Substitutions in a nanobody directed at RecU

The target was the bacterial Holliday junction resolvase RecU.

Target sequence: MVQDVRGKQLEKQIDHLIKWIDSIGYHGHKNHPKRLNDGKYIEGEPFDFEIFTPSYKCCFDTKECKSNRWSLENAKPHQVDYLKKCKNCGLDAFFLVYFFNYKRLVKFDVDLIIECLSNDVSSLGVDDGKEWKEIYDIKNKGKY

Starting nanobody, numbered sequentially like the target: EVQLVESGGGLVQAGGSLRLSCVASGITSSRGYMAWYRQPPGNERDWVATISRKKTTYADSVKGRFTVSRDNAKNTLYLQMNSLEPEDTATYYCWDAKYTIWGQGTLVTVSS

The predicted pose of the binder on its target:
């Protein structure tokens, strides 16, 4: 059973999950942001993650939110483009956002994000997304 | 069949200006979420500017020098580029989020 996420540990919790998926013979992968020549990350570049199992295939970017609503300024065009292409290939593609104030991990589908951005929606709350239920089946089958 | 076609690129001296156009053709309006990207020689595509129905945003490197605008009647997205610098040399692409399509690009070369 995955322990409760405490925000600053979201990426570490996802890292552990990715490594576990890989250790049980499936595809768990973390893509790292590109670095500038001086060794610094390109600012604002997120890590993206992939999980491919026989029953579930997804790609997602992780975000954290310290307010009650997640600002869509954080959904950058290149991230949206990546996720939409994954969605076009049949993958579940989303932003995975941890809301500190609610201690909740919320999945926002890329198509929802595109529609919101097109309509000048500035932010989303916990009730605008979905629970990441698909991961529970994987954890149960693999006895995580 | 939605297509995006960029034009207006060319050779310009540093300090100069260019106006790029991106014409959308096909069934759907270009009133949604669209963006300009650029690909400098030997590098990956970088985000330049975004436009939605009421809002525009810019990369820090172009803020104050570039302006994105849209003429919905002509289904055309524009990028006005002022005070061009050699580092602005790139192939410029427009992108539409809804259809996940790119134009073929237009080359901008800024000489010193």
């Amino acid at each position: 059973m995955v322990q409760d996420v405490r925000g600053k540990q979201l990426e570490k919790q996802i890292d552990h999950l990715i490594k576990w998926i890989d250790s049980i013979g499936y595809h768990g992968h973390k893509n790292h942001p590109k670095r500038l020549n001086d060794g610094k990350y390109i600012e604002g570049e997120p890590f993206d993650f992939e999980i491919f199992t026989p029953s579930y295939k997804c790609c997602f970017d992780t975000k954290e939110c310290k307010s009650n609503r997640w600002s869509l300024e954080n959904a950058k065009p290149h991230q949206v483009d990546y996720l939409k292409k994954c969605k076009n290939c049949g993958l579940d593609a989303f932003f995975l956002v941890y809301f500190f104030n609610y201690k909740r991990l919320v999945k926002f589908d890329v198509d929802l994000i595109i529609e919101c951005l097109s309509n000048d929606v500035s932010s989303l709350g916990v009730d605008d997304g979905k629970e990441w239920k698909e991961i529970y089946d994987i954890k149960n089958k693999g006895k995580y | 069949e939605v297509q995006l076609v960029e034009s207006g690129g060319g050779l310009v001296q540093a300090g100069g200006s260019l106006r790029l156009s991106c014409v959308a053709s096909g069934i759907t309006s270009s009133r949604g979420y669209m963006a300009w990207y650029r690909q400098p020689p030997g590098n990956e595509r970088d985000w330049v500017a975004t436009i939605s129905r009421k809002k525009t945003t810019y990369a820090d490197s172009v803020k104050g020098r570039f302006t994105v605008s849209r003429d919905n009647a002509k289904n055309t997205l524009y990028l006005q580029m002022n005070s061009l610098e050699p580092e602005d040399t790139a192939t410029y692409y427009c992108w539409d989020a809804k259809y996940t399509i790119w134009g073929q690009g237009t080359l901008v070369t800024v000489s010193s």

Every statement about binding came from a prediction, and the structures were likewise computed rather than measured.

1. The predicted binding outlook for T57K+K98I was neutral. The new K57 only grazed RecU E73, and I98, like the lysine before it, stayed marginal near RecU I114. The pose shifted, and binder W95 lost its hydrogen bond to RecU D81 but gained packing against RecU P77. Such exchanges may have cancelled out, and the starting nanobody remained the working design.

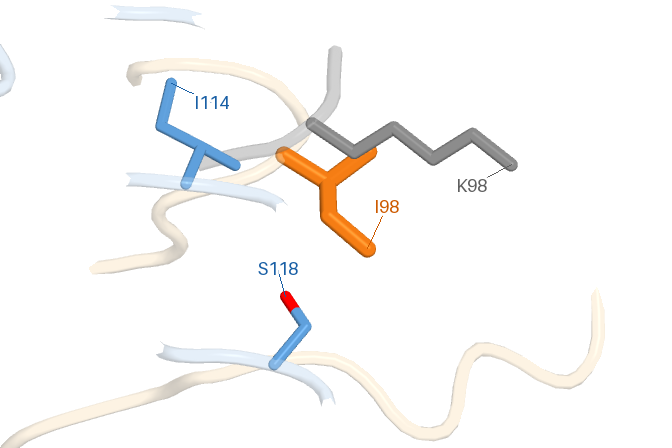
K98I is shown with the old side chain in gray, the new one in orange, and RecU I114 and S118 in blue. These views use one predicted model apiece and draw its polar contacts as dashes; only those that persist from model to model count as bonds in the text.

2. The binder bearing Y33L+S52D was predicted to hold RecU far less well than the working design. In CDR1, Y33 had rested against RecU L117 and S118, while S52 in CDR2 had hydrogen-bonded to RecU D120. No reliable pose emerged, but an aspartate facing another aspartate would plausibly be repelled.

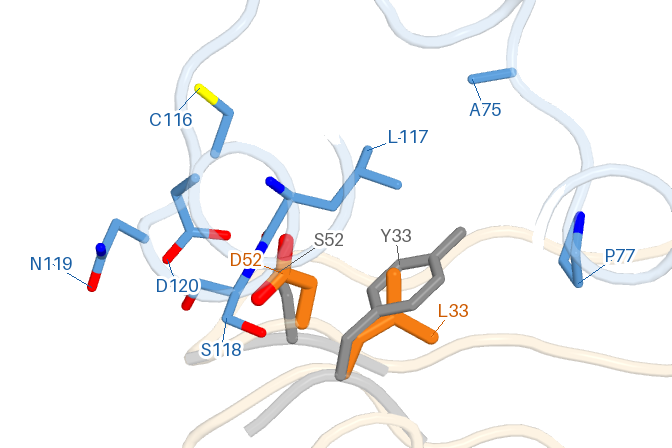
Y33L+S52D is overlaid on the working design's pose, near RecU L117, S118 and D120.

3. The S52R+A97V+T100I candidate looked like a much weaker binder in the prediction. Besides altering S52, it changed two CDR3 residues: A97, which had packed against RecU I114, and T100, which had contacted RecU K84 and N88. It could not be placed confidently. Although arginine complements RecU D120 in charge, it may have been too large for the serine's site.

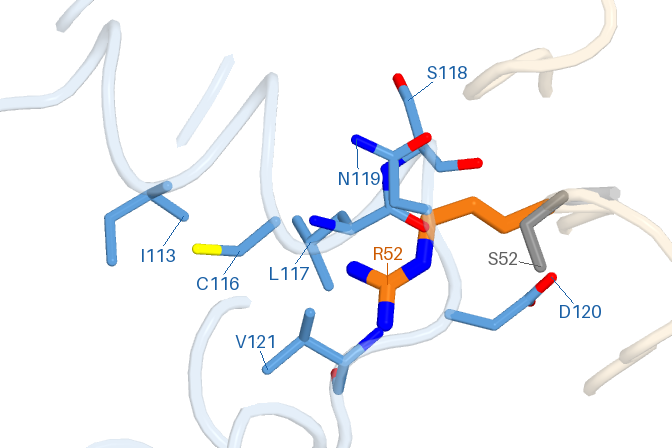
S52R is overlaid on the working design's pose, near RecU S118, N119 and D120.

4. For Y33K+S52L+W95E, the computed verdict was a large loss, with no dependable pose. W95 in CDR3 had packed against RecU V80 and D81 and hydrogen-bonded to the latter. Glutamate would replace that broad ring with a like charge beside the aspartate, though the changes at Y33 and S52 could have mattered as much.

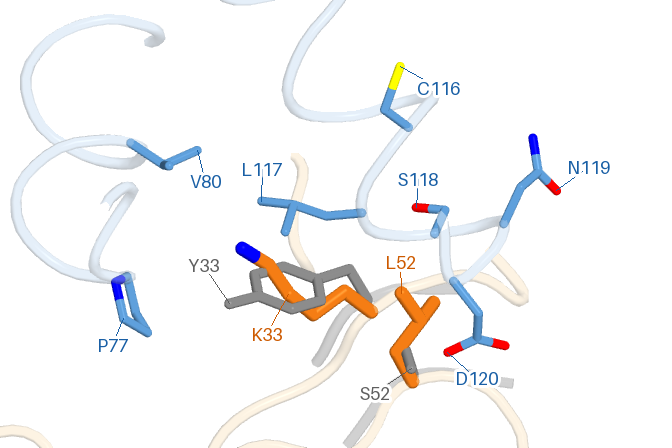
Y33K+S52L is overlaid on the working design's pose, near RecU L117, S118 and D120.

5. With Y33V+R53W included, the binder was expected to underperform the working design. R53 in CDR2 had hydrogen-bonded to RecU S118, N119 and D120. The new contacts were uncertain, but tryptophan offers fewer hydrogen-bond donors than arginine, and valine probably covered less of RecU L117 than tyrosine had.

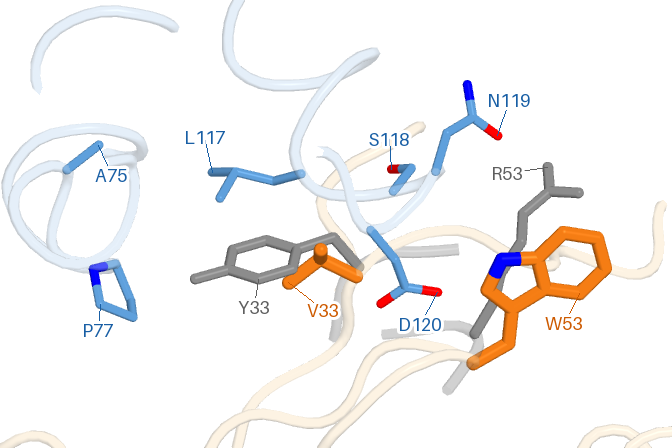
Y33V+R53W is overlaid on the working design's pose, near RecU L117 to D120.

6. The predicted outlook for S52K+T100H was strongly negative. Both substitutions removed small hydroxyl-bearing residues that had formed hydrogen bonds, to RecU D120 and N88 respectively. Without a trustworthy pose the cause stayed open, but a second basic residue at binder position 52 had brought no evident benefit.

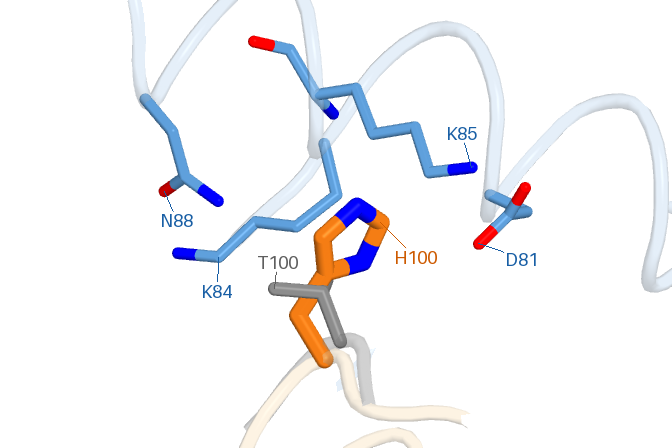
T100H is overlaid on the working design's pose, near RecU K84, K85 and N88.

7. The binder carrying Y33L+S52I+T100V was modelled as binding less well than the working design, and its placement was unresolved. All three substitutions exchanged hydroxyl-bearing side chains for hydrocarbons. These could not have supplied side-chain hydrogen bonds to RecU D120 or N88, which may explain the decline.

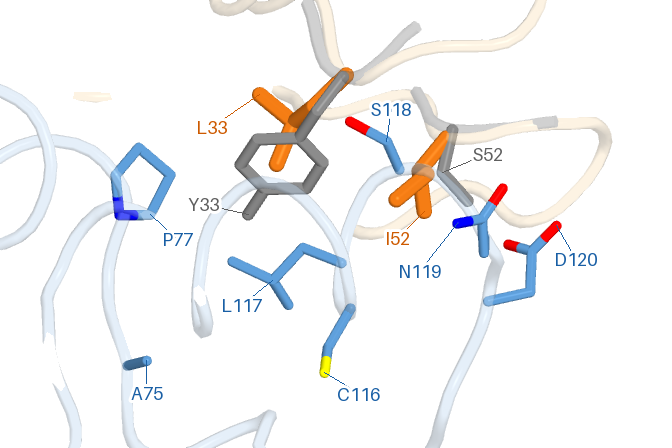
Y33L+S52I is overlaid on the working design's pose, near RecU L117, S118 and D120.

8. The S52I+W95T candidate appeared, by prediction, a far poorer binder. No convincing complex was obtained. Isoleucine lacked the hydroxyl that had met RecU D120, and threonine was probably too small to cover RecU V80 and D81 as tryptophan had.

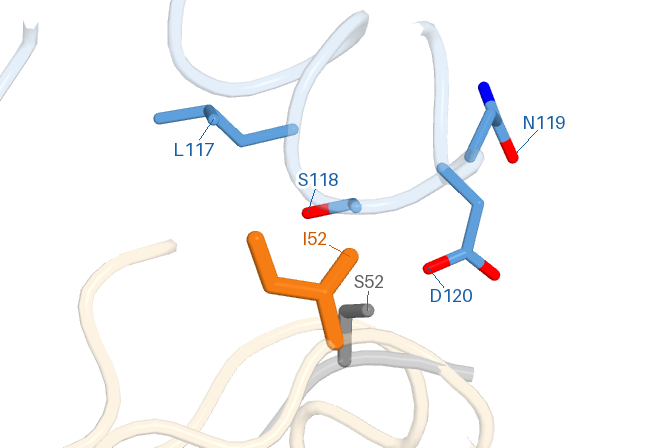
S52I is overlaid on the working design's pose, near RecU L117 to D120.

9. The computed verdict on R53Y+K55F+W95E was a heavy loss. K55 in CDR2 had formed a salt bridge with RecU E73. The candidate, which had no settled pose, shed two positive charges and added a negative one, presumably a poor match for a RecU surface bearing E73, D81 and D120.

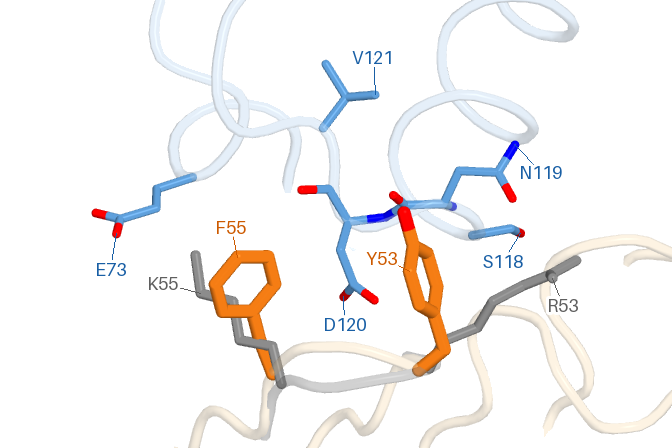
R53Y+K55F is overlaid on the working design's pose, near RecU E73, N119 and D120.

10. As long as it carried Y33W+K55Y, the binder was expected to trail the working design. Tryptophan kept an aromatic ring where Y33 had met RecU L117 and S118, but tyrosine could not reproduce the salt bridge to RecU E73. The pose was uncertain, and either added bulk or lost charge could have been responsible.

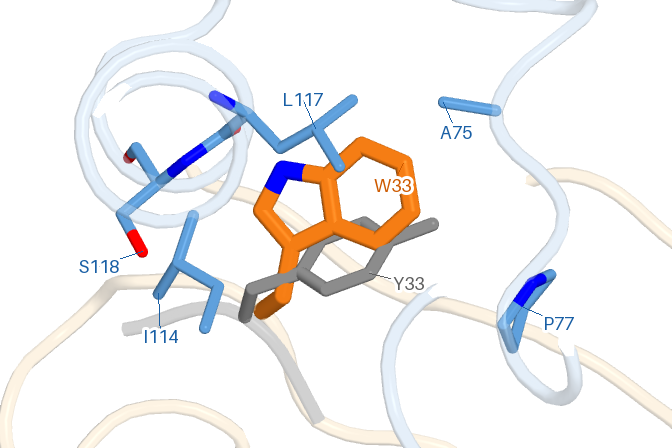
Y33W is overlaid on the working design's pose, near RecU P77, L117 and S118.

11. The predicted outlook for K55R+T100G was strongly positive. R55 formed a salt bridge with RecU D120, whereas the lysine had paired with RecU E73. G100 gave up the threonine's packing and hydrogen bond and only brushed RecU K84, K85 and N88. Elsewhere, the backbone of binder K98 gained a hydrogen bond to RecU K84, S52 packed against RecU S118, and R53 now bonded to that serine's backbone through its own backbone. Arginine may have secured CDR2 while glycine let CDR3 settle against the helix, but their contributions were not separated. This candidate became the working design.

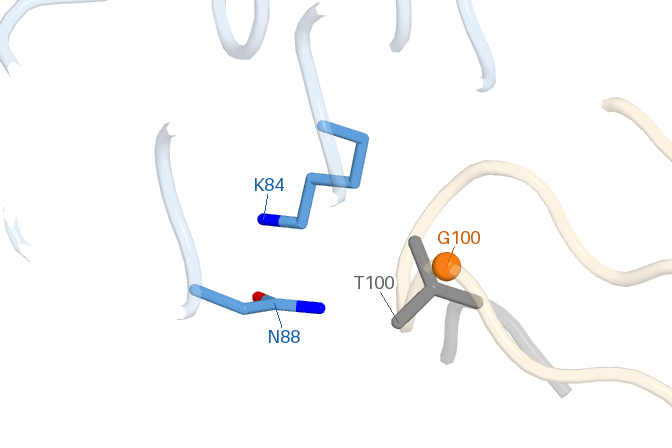
T100G is shown beside RecU K84 and N88.

12. The binder bearing S52H+R53N+W95Y was predicted to attach far more weakly than the new working design. S52 and R53 had both engaged RecU S118, and W95 had spanned RecU P77, V80 and D81. All three replacements could still donate hydrogen bonds, yet no reliable pose emerged, suggesting that size and geometry also mattered.

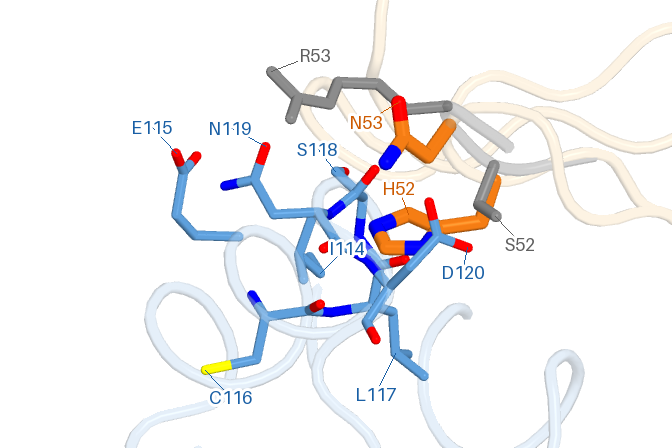
S52H+R53N is overlaid on the working design's pose, near RecU E115, S118 and D120.

13. The S30G+K54R candidate looked neither better nor worse in predicted binding, and it was not carried forward. Position 30 in CDR1 made no persistent contact with either residue in place. Position 54 in CDR2 kept its hydrogen bond to RecU D120, probably because that bond came from the backbone.

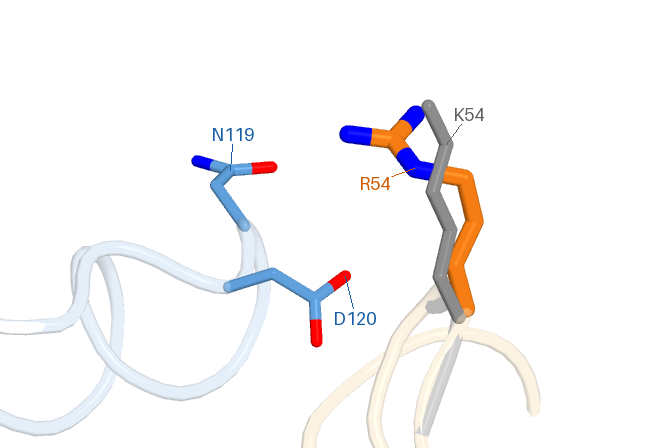
K54R is shown beside RecU N119 and D120.

14. For G32R+Y99I+G100V, the computed verdict was a loss. Position 32 in CDR1 remained peripheral to RecU S118. V100 gained packing against RecU K84 and K85, but I99 lacked the tyrosine's backbone hydrogen bond to RecU N88, and framework W102 no longer packed against RecU D81. Branched side chains may have disturbed the seating of CDR3.

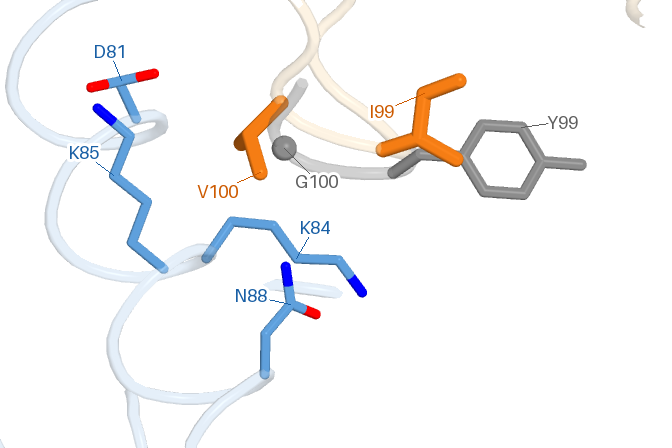
Y99I+G100V is shown beside RecU D81, K84, K85 and N88.

15. With G32D+S52R+R55N present, the binder was expected to fall far short of the working design. The substitutions removed two partners of RecU D120, the S52 hydroxyl and the R55 charge, and put an acid where G32 had skimmed RecU S118. A weakened hold on that aspartate was a plausible cause, although no dependable pose was available.

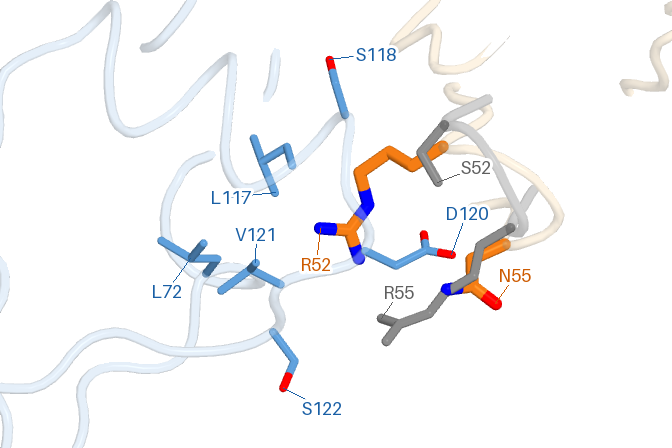
S52R+R55N is shown with RecU L117, S118 and D120.

16. The predicted outlook for R31L+T56A+T57K was positive. Positions 31 in CDR1 and 56 in CDR2 made no lasting contact before or after, and K57 gained only a glancing one with RecU E73. Binder R53, however, gained a salt bridge to RecU E115, packing against RecU S118 and a hydrogen bond to RecU N119, while K54 lost its backbone bond to RecU D120. The substituted residues' own contacts did not explain the gain, which may have been indirect. This candidate became the working design.

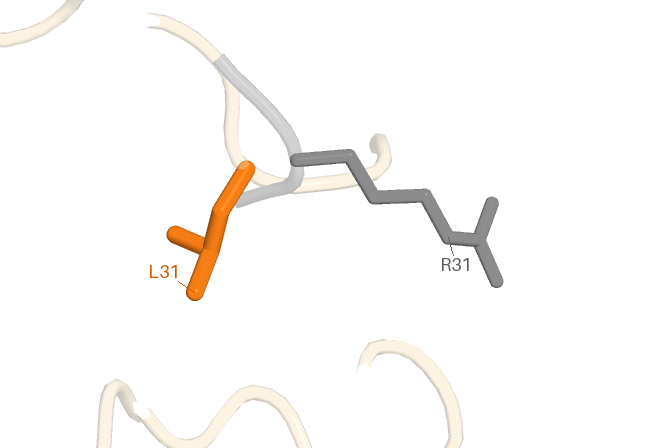
R31L is shown with no RecU residue close enough to be drawn.

17. The Y33T+K54A+K98Y candidate looked like a far weaker binder in the prediction and was set aside. K54 had made only faint contact with RecU D120, and K98 had bonded to RecU K84 through its backbone. Losing the Y33 ring from RecU L117 and S118 was therefore a plausible cause, but it was not isolated, and the pose was unresolved.

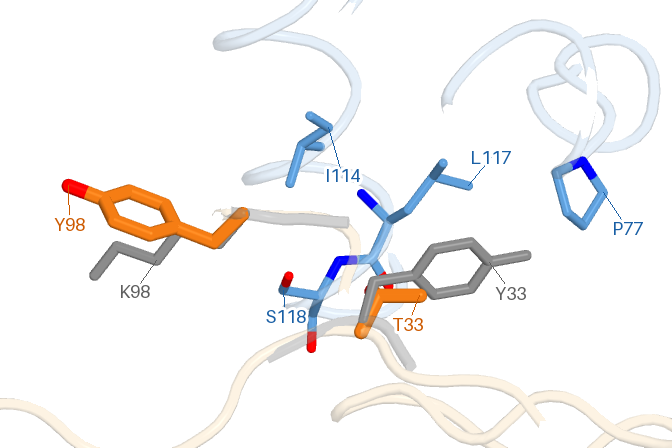
Y33T+K98Y is overlaid on the working design's pose, near RecU I114, L117 and S118.

The best design overall was candidate 16, which carried R31L+K55R+T56A+T57K+T100G relative to the starting nanobody. Its predicted binding was far better than at the start, and its interface was modelled with moderate confidence.

Final sequence: EVQLVESGGGLVQAGGSLRLSCVASGITSSLGYMAWYRQPPGNERDWVATISRKRAKYADSVKGRFTVSRDNAKNTLYLQMNSLEPEDTATYYCWDAKYGIWGQGTLVTVSS

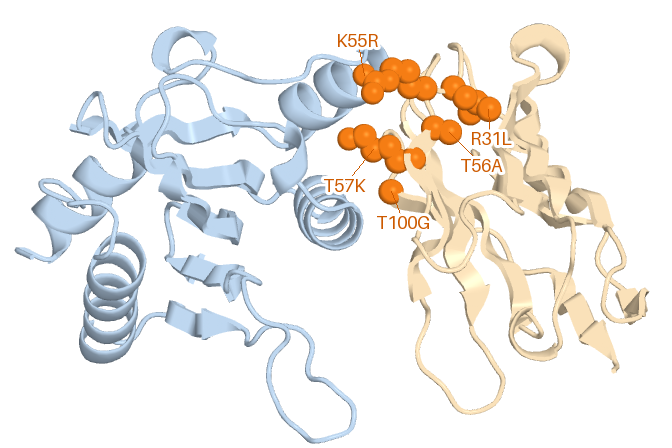
The final complex is shown with RecU in pale blue, the binder in pale orange, and the side chains that differ from the start as orange spheres.

The predictions favored a binder that engaged two patches of RecU. At the first, RecU I114 to D120, they favored tyrosine at binder position 33 for packing, a small hydrogen-bonding serine at 52, and arginines at 53 and 55. In the final model R53 paired with RecU E115, R55 packed against RecU D120 rather than forming its earlier salt bridge, and A97 lay against RecU I114.

At the second, the helical stretch from RecU P77 to N88, they favored tryptophan at binder position 95, which joined W102 in packing against and hydrogen-bonding to RecU D81. Glycine appeared to suit position 100, with the backbone of binder residues 98 to 100 bonding to RecU K84, N88 and K85. Framework E44 added a salt bridge to RecU K34.

The predictions disfavored every candidate that replaced Y33, S52, R53 or W95, removed the positive charge at 55, or put a branched hydrocarbon at 100. Because substitutions were always tested in groups, these were trends across combinations. They favored keeping those contact residues intact and exploring peripheral positions such as 30, 31, 56 and 57.